# Designing a minibinder for FlgN

The target is the flagellar export chaperone FlgN from Bacterioplanoides.

Target sequence: MPDISTTFAQLLISELQVTQSLHQLLEQELAAFRNRELKPLADLQQQKSQLLSTLQSQSRQRLDWMTQEQLPHSRDCLLRPEFADQNEIKTLWQQLADSYSANQHLSEVLSEMVLKARKSTIDQLNILRGKQNDPQLYSATGKARGLNRGSGYTTA

Starting binder: MDEELYKIFKEYAEELKEAEDIDEAEEVFEDFERWFDRYIRELKEIDFFEFLGGFPFSQALILYYLLIIAFIKKKVKKKKKKKKKKKK

The predicted pose of the binder on its target:
């Protein structure tokens, strides 16, 4: 029967591997978008959906296990006495946190690039539909009413 | 949930591709826009979304942009077909 440290390490390693695969995919998306290569960008989306579904499942599994073991869902989980001499657990936790942070940054860059490109494309679409300019349709920040500014979703 | 987003995007993309005229294509795209607005509102209410750092939101924006491009290409293609038929 694995002890608490062995199980935690296994969960952290599995989740970290998925976050690292996601990081590589986000880099490919950024490169494709910067080079105006829409086909490669579209081709990546199925794999992205699979990675995000896997990450959601593994994150839920880790959180449920931490709850079961009465570990807080924060860095404070590292204060548990069984982890005092466990440099591996502390290293894995930090690597996972750093990987999430890096992926969040890339996702934010991608989102901003898409929103800017979308504004120009929507203007073209409105001309094709015969609609006149509607200056209240989009703000200077590029966020539409349906995409909500600052309240669209909360970050972790 | 994220596999659901991509699956629904593919369904709309296929419907758009199979549309036989511009009015049908417009209806398909407007249906997608209404669905997308609803999806984004619901996405904001899921606690795991905060924990995942917004990755599904970023993908949703990319997929929306790709469908806009596909719709514009469909409208341009249909206009070119009309020109060629008039020439005959």
């Amino acid at each position: 029967m694995p002890d608490i440290s062995t199980t935690f390490a296994q969960l952290l390693i599995s989740e970290l591997q998925v976050t690292q695969s996601l990081h590589q995919l986000l880099e490919q998306e950024l490169a494709a978008f910067r080079n105006r290569e829409l086909k490669p960008l579209a081709d990546l989306q199925q794999q992205k959906s699979q990675l995000l579904s896997t990450l959601q499942s593994q994150s839920r599994q880790r959180l449920d296990w931490m709850t079961q073991e009465q570990l807080p869902h924060s860095r404070d989980c590292l204060l548990r006495p069984e982890f005092a001499d466990q440099n591996e657990i502390k290293t894995l936790w930090q690597q996972l946190a750093d990987s999430y942070s890096a992926n969040q940054h890339l996702s934010e860059v991608l989102s901003e690039m898409v929103l800017k490109a979308r504004k120009s494309t929507i203007d073209q679409l409105n001309i094709l539909r015969g609609k006149q300019n509607d200056p209240q349709l989009y703000s200077a920040t590029g966020k539409a009413r349906g995409l909500n500014r600052g309240s669209g979703y909360t970050t972790a | 949930m994220d596999e659901e987003l991509y699956k629904i995007f593919k369904e709309y993309a296929e419907e758009l591709k199979e549309a036989e005229d511009i009015d049908e294509a417009e209806e398909v795209f407007e249906d997608f826009e209404r669905w997308f607005d609803r999806y984004i509102r619901e996405l904001k209410e899921i606690d795991f979304f905060e924990f995942l750092g917004g990755f599904p939101f970023s993908q949703a924006l990319i997929l929306y942009y790709l469908l806009i491009i596909a719709f514009i290409k469909k409208k341009v293609k249909k206009k070119k077909k009309k020109k060629k038929k008039k020439k005959k």

Every structure and effect on binding here is computed, not measured.

## Helix 3 and its surroundings

Problem: Imagine a mutant differing from the starting binder, our working design, only by Tyr6Ala+Leu63Met+Leu66Phe. How would its affinity compare?

Solution: Predicted affinity is far lower, with no reliable binding pose. In the working design, binder Tyr6 lies against target Gln45, Gln46 and Ser49, while binder Leu63 and Leu66 meet target Gln45 and Ala42. Alanine may leave a gap, or phenylalanine may crowd the helix.

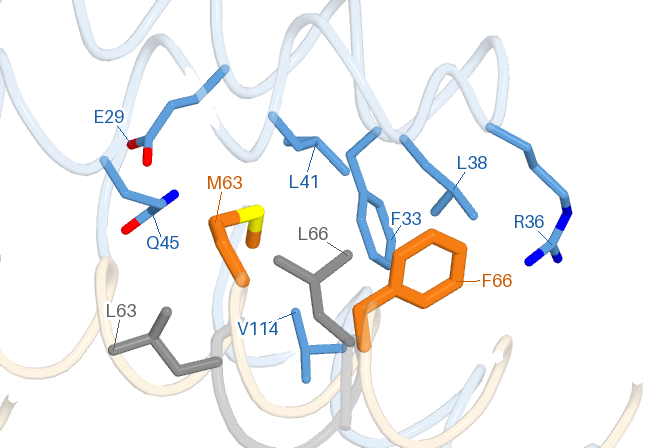
Leu66Phe and Leu63Met near target Leu38, Leu41 and Gln45, with old side chains gray, new ones orange and target residues blue. Throughout, dashed lines are the polar contacts of just the one model drawn; the description keeps to bonds found in a majority of the models.

Problem: How does Met1Tyr+Phe29Gln+Leu52Phe change binding?

Solution: It sharply erodes predicted binding, leaving placement uncertain. Binder Met1 and Leu52 only graze the target, but Phe29, in helix 2, rests on target Leu125 and Arg129. Replacing that ring with a polar amide is one plausible cost.

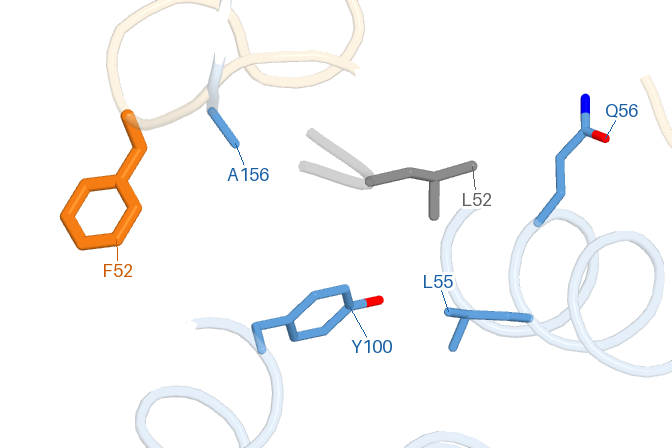
Leu52Phe, overlaid on the earlier pose, near target Leu55, Gln56 and Tyr100.

Problem: Does Ile40Tyr+Gly53Leu+Lys79Val reduce affinity?

Solution: Yes, greatly, in the prediction, and no convincing complex emerges. Binder Ile40 has no consistent partner, and Gly53 and Lys79 merely brush target Gln104 and Leu128. These sparse contacts do not explain the loss.

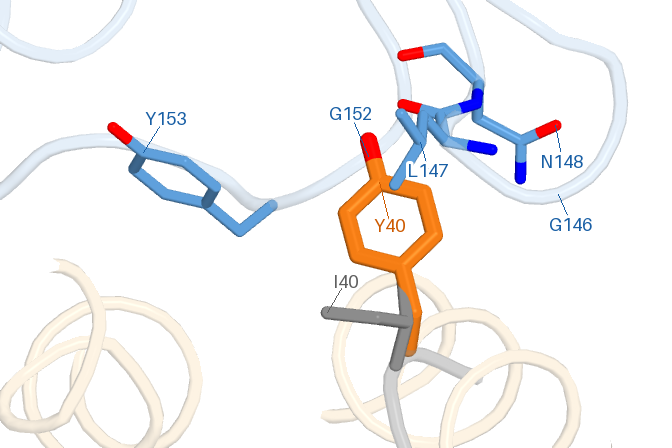
Ile40Tyr, overlaid on the earlier pose, near target Leu147, Asn148 and Tyr153.

Problem: Suppose the working design gains Phe49Tyr+Phe71Asp. How would its affinity compare?

Solution: Predicted affinity is lower, and the pose is unresolved. Binder Phe49 makes no regular contact, whereas Phe71 covers target Leu125. A charged aspartate probably suits that greasy surface poorly.

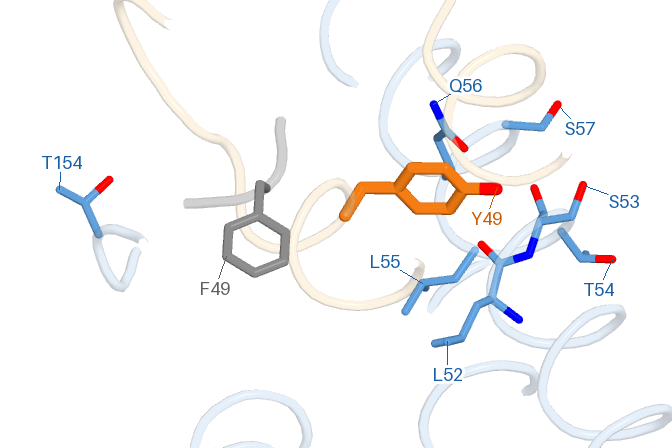
Phe49Tyr, overlaid on the earlier pose, near target Leu52, Ser53 and Gln56.

Problem: What does Phe51Leu+Tyr64Leu+Tyr65His do to binding?

Solution: Modelled binding weakens severely, without a dependable pose. Binder Phe51 contacts target Ser59 and Leu63, Tyr64 meets target Arg118, and Tyr65 spans target Phe33, Val114, Ala117 and Arg118. Each replacement is smaller, so lost packing is a likely cause.

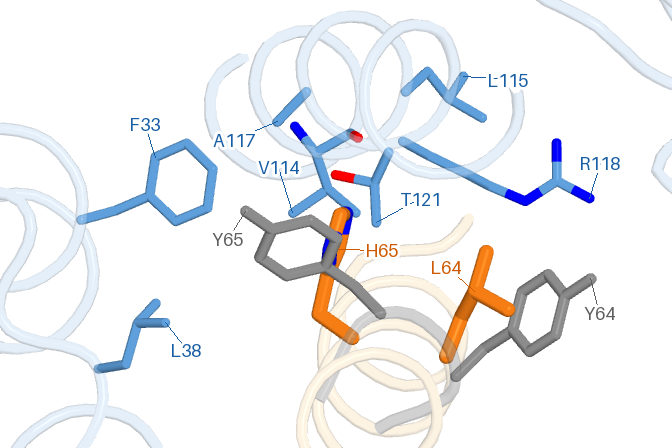
Tyr65His and Tyr64Leu, overlaid on the earlier pose, near target Phe33, Val114 and Arg118.

Problem: Does Phe51Leu+Leu63Ile+Lys79Arg lower affinity?

Solution: Yes, the predicted drop is large, and the binder cannot be placed reliably. Phe51Leu again removes the ring beside target Ser59 and Leu63, which makes it a suspect, though it never appears alone. Isoleucine, branching near the backbone, could also disturb the fit against target Gln45.

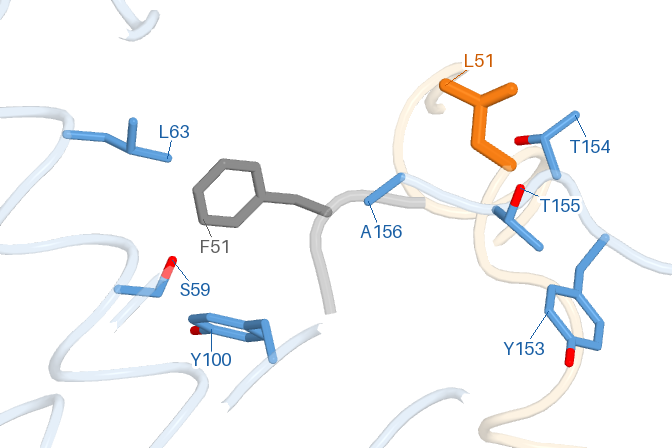
Phe51Leu, overlaid on the earlier pose, near target Ser59, Leu63 and Tyr100.

## Along helix 3, from target Leu52 to Leu128

Problem: Picture the working design with Ile40Asn+Gln59Leu. How would its affinity compare?

Solution: It is predicted to be far lower, with no settled pose. Binder Gln59 hydrogen-bonds to target Ser49 and to the side chain and backbone of Gln45, which leucine's side chain cannot do. Binder Ile40 has no stable target contact, but asparagine there might unsettle the fold. Either mutation could be responsible.

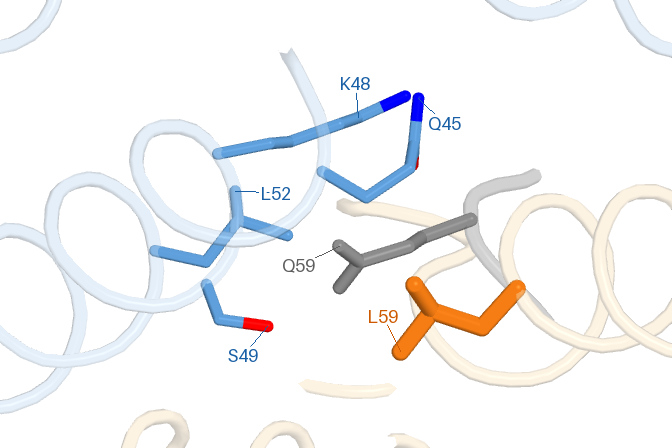
Gln59Leu, overlaid on the earlier pose, near target Gln45, Lys48 and Ser49.

Problem: How does Leu52Ile+Leu66Val affect binding?

Solution: It erodes predicted binding. Binder Ile52 sits more firmly on target Leu55, but the shorter Val66 hardly reaches target Ala42. The binder shifts, its Asp2 leaving target Ser49 and Leu52, and its Phe29 leaving target Leu125. The reduced reach at position 66 may contribute.

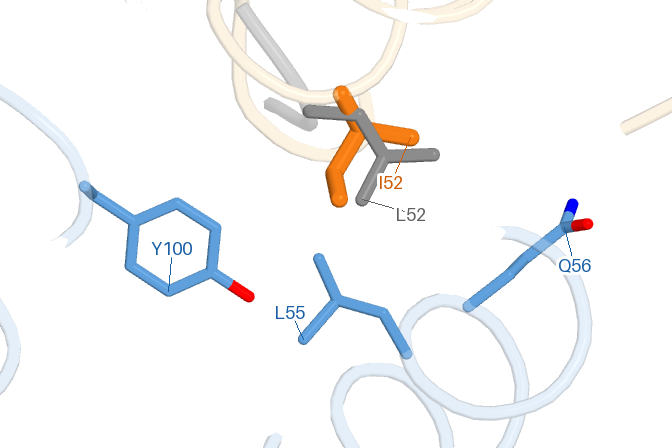
Leu52Ile near target Leu55, Gln56 and Tyr100.

Problem: Does Pro56Ile+Lys79Met reduce affinity?

Solution: No, it raises predicted affinity greatly, and this mutant becomes the working design. Binder Met79 lies against target Leu128, which lysine only skimmed, a sensible hydrophobic match. Binder Ile56 touches target Leu52 as lightly as proline did, but removing proline may steady helix 3. The pose moves: binder Tyr6 trades target Gln45 for Ser53 and Gln56, Ile46 gains target Leu63, and Asp2 lets go. Neither mutation can be credited separately.

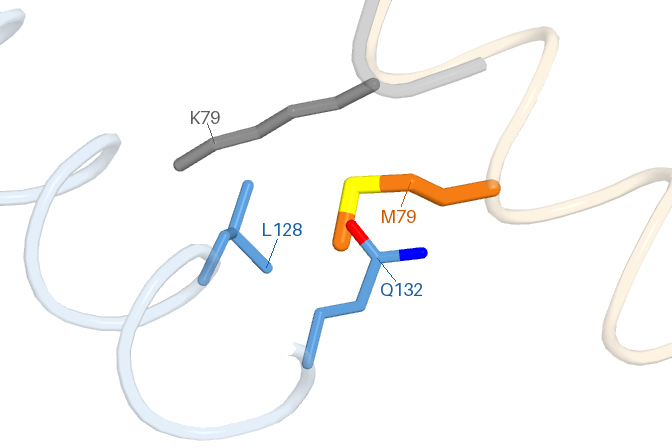
Lys79Met, with the old binder overlaid on the new pose, near target Leu128 and Gln132.

## The middle of the interface and nearby loops

Problem: Imagine adding Leu61Glu+Lys73Ile to the working design. How would its affinity compare?

Solution: Computed affinity is far lower, and no trustworthy pose remains. Binder Leu61 nestles against target Ser111, Val114 and Leu115, a largely nonpolar patch where burying a charge is probably costly. Binder Lys73 only brushes target Leu38.

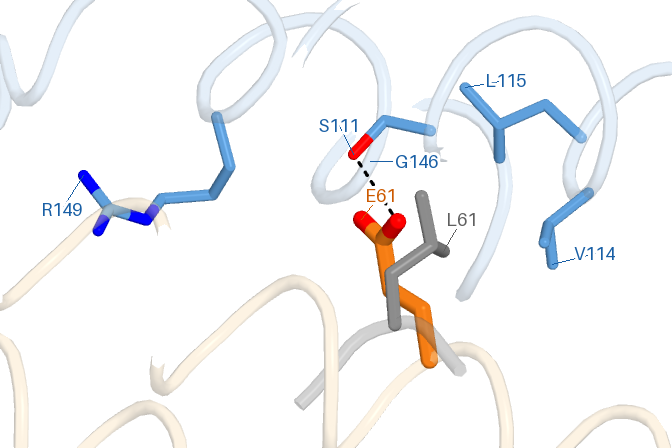
Leu61Glu near target Ser111, Val114 and Leu115.

Problem: How does Phe55Gln+Ser58Gly change binding?

Solution: Predicted binding falls steeply. Binder Phe55 fills a pocket lined by target Leu22, Leu52, Leu55, Tyr100, Asn103 and Gln104. Glutamine keeps only the Leu52 packing and adds a hydrogen bond to target Ser107. Glycine gives up binder Ser58's hydrogen bonds to target Ser107 and Ser111, and the pose shifts. An underfilled pocket and a floppier helix could both matter.

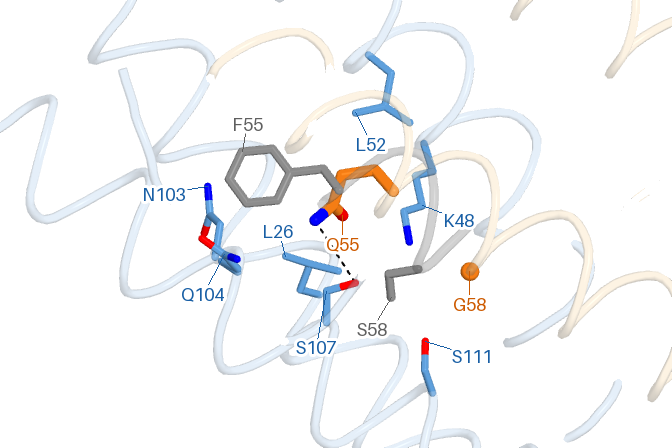
Phe55Gln and Ser58Gly near target Leu52, Gln104, Ser107 and Ser111.

Problem: Does Glu18Val+Ala19Gln+Ile46Met weaken binding?

Solution: Yes, by a wide margin in the prediction, with the pose left in doubt. Of these binder residues, only loop residue Ile46 has a steady partner, target Leu63. The contacts offer little explanation for so large a loss.

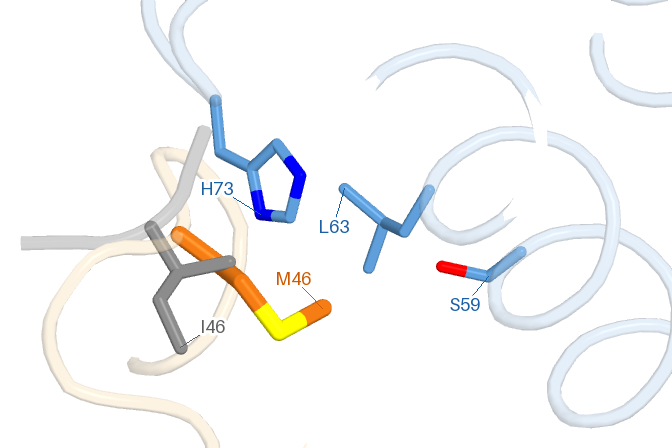
Ile46Met near target Ser59, Leu63 and His73.

Problem: Consider the mutant Glu15Tyr+Phe55Trp+Gln59Asn. How would its affinity compare with the working design's?

Solution: Expected affinity is far lower. Binder Trp55 keeps the pocket contacts and even hydrogen-bonds to target Gln104 and Ser107, while position 15 stays off the interface. The shorter Asn59 still bonds to target Ser49 but loses Gln45 and Leu52. The pose shifts, breaking binder Asp47's salt bridge to target Arg62 and Ser58's bond to target Ser111. Local gains may come at the expense of the wider fit.

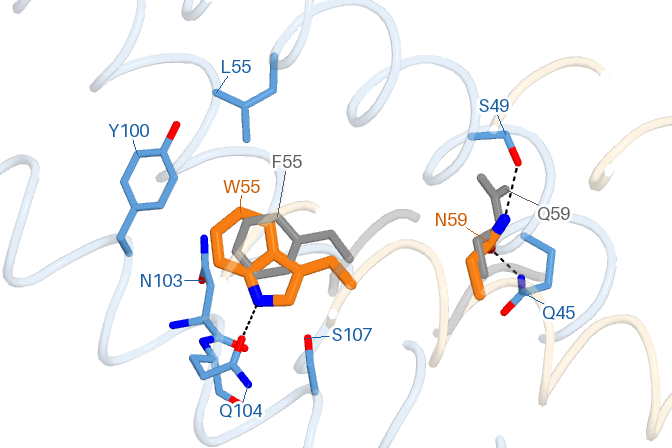
Phe55Trp and Gln59Asn near target Gln45, Ser49, Tyr100 and Gln104.

## Target helices around Leu125, Gln45 and Phe33

Problem: What does Glu3Leu+Ile68Leu+Ile72Leu do to binding?

Solution: It boosts predicted binding, and this mutant becomes the working design. Binder position 68, which lacked a steady partner in the previous working design, now reaches target Arg118, Ile122 and Leu125. Binder Leu72 keeps target Thr121 and Leu125 and adds Gln124, while Leu3 stays marginal. As the pose adjusts, binder Ile22 meets target Ile122 and Leu125, and Glu26 pairs with target Arg149. Leucine's shape and preference for helices may help, though no mutation is isolated.

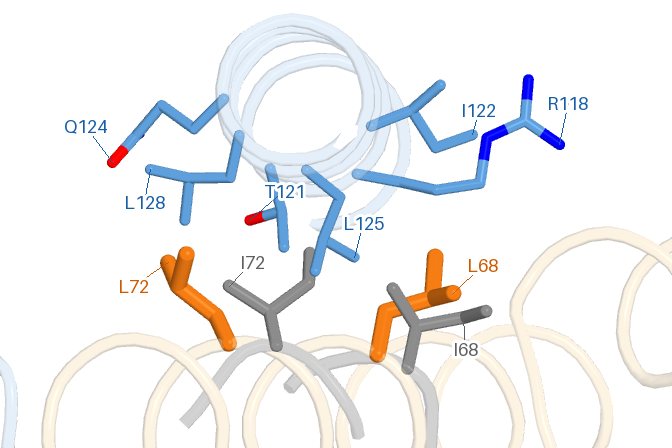
Ile72Leu and Ile68Leu near target Arg118, Thr121, Ile122 and Leu125.

Problem: Does Tyr6His+Gln59Leu+Lys86Arg reduce affinity?

Solution: No, predicted affinity is about the same, so the working design stays. Binder Leu59 swaps hydrogen bonding for packing against target Gln45, Lys48 and Ser49. Binder His6, where tyrosine rested on target Ser53, hydrogen-bonds to Ser49 and Ser53, perhaps compensating. Position 86 remains uninvolved. Gln59's bonds therefore look dispensable here, although the earlier Gln59Leu mutant, with a different background and companion mutation, fared badly.

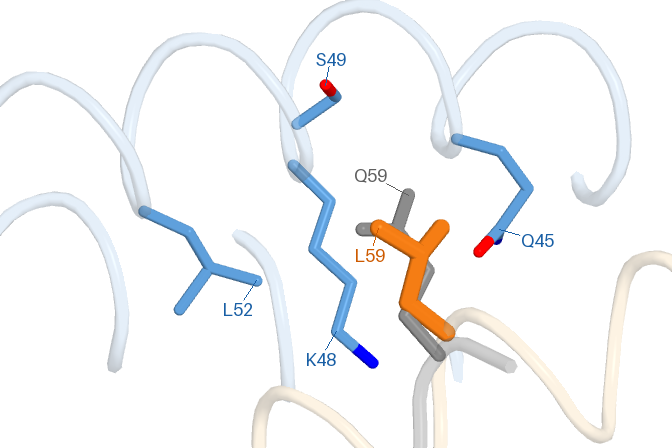
Gln59Leu near target Gln45, Lys48, Ser49 and Leu52.

Problem: Imagine the working design with Leu52Ile+Tyr65Phe. How would its affinity compare?

Solution: Predicted affinity is comparable, and the working design is kept. Binder Phe65 retains tyrosine's contacts with target Phe33, Leu38, Val114, Ala117 and Arg118, suggesting that the hydroxyl adds little. Binder Ile52 picks up target Tyr100, while Glu26 loses its salt bridge to target Arg149. This tolerance hints that Leu66Val drove the earlier Leu52Ile mutant's loss, though the backgrounds differ.

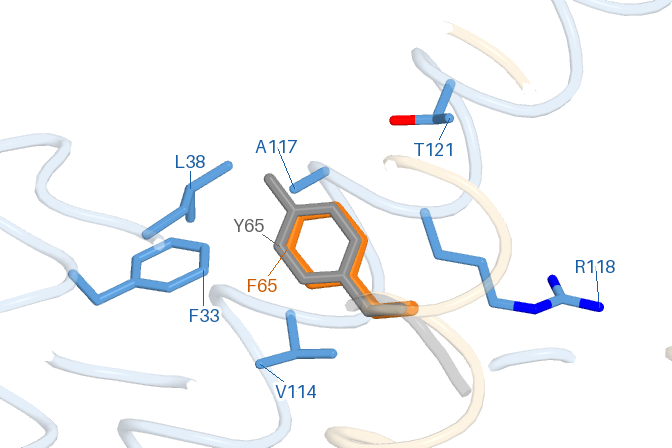
Tyr65Phe near target Phe33, Leu38, Val114 and Arg118.

## What FlgN wants from a binder

The best design carries Glu3Leu+Pro56Ile+Ile68Leu+Ile72Leu+Lys79Met. It is predicted to bind far better than the starting binder, through a confidently modelled interface.

Final binder: MDLELYKIFKEYAEELKEAEDIDEAEEVFEDFERWFDRYIRELKEIDFFEFLGGFIFSQALILYYLLLIAFLKKKVKKMKKKKKKKKK

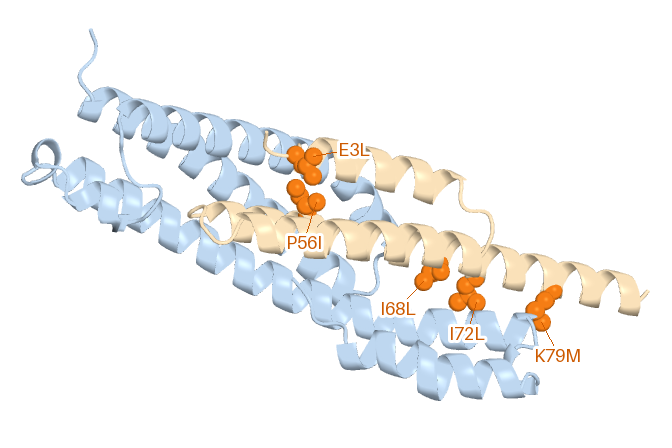
The final complex, with the target pale blue, the binder pale orange and side chains that differ from the start as orange spheres.

The predictions favor a long, largely hydrophobic helix 3. Binder Phe55 fills the pocket between target Leu22, Leu52 and Tyr100, with Phe48, Phe49 and Phe51 packing nearby. Binder Leu61 covers target Leu115, and position 65 takes tyrosine or phenylalanine against target Phe33 and Val114. Further along, the favored combination puts leucines at 68 and 72 beside target Leu125 and methionine at 79 against target Leu128, with isoleucine replacing proline at 56.

Polar residues complete the modelled fit. Binder Ser58 bonds to target Ser107 and Ser111, and Gln59 to target Gln45 and Ser49, although leucine can serve at 59 in some settings. Binder Asp23, Glu26, Glu30 and Asp47 pair with target arginines.

The predictions disfavor mutants that put charge at binder positions 61 or 71, shrink the rings at 29, 51 or 65, resize Phe55 or Leu66, or strip Ser58 to glycine. Each of these changes came with others, so they are cautions rather than isolated effects.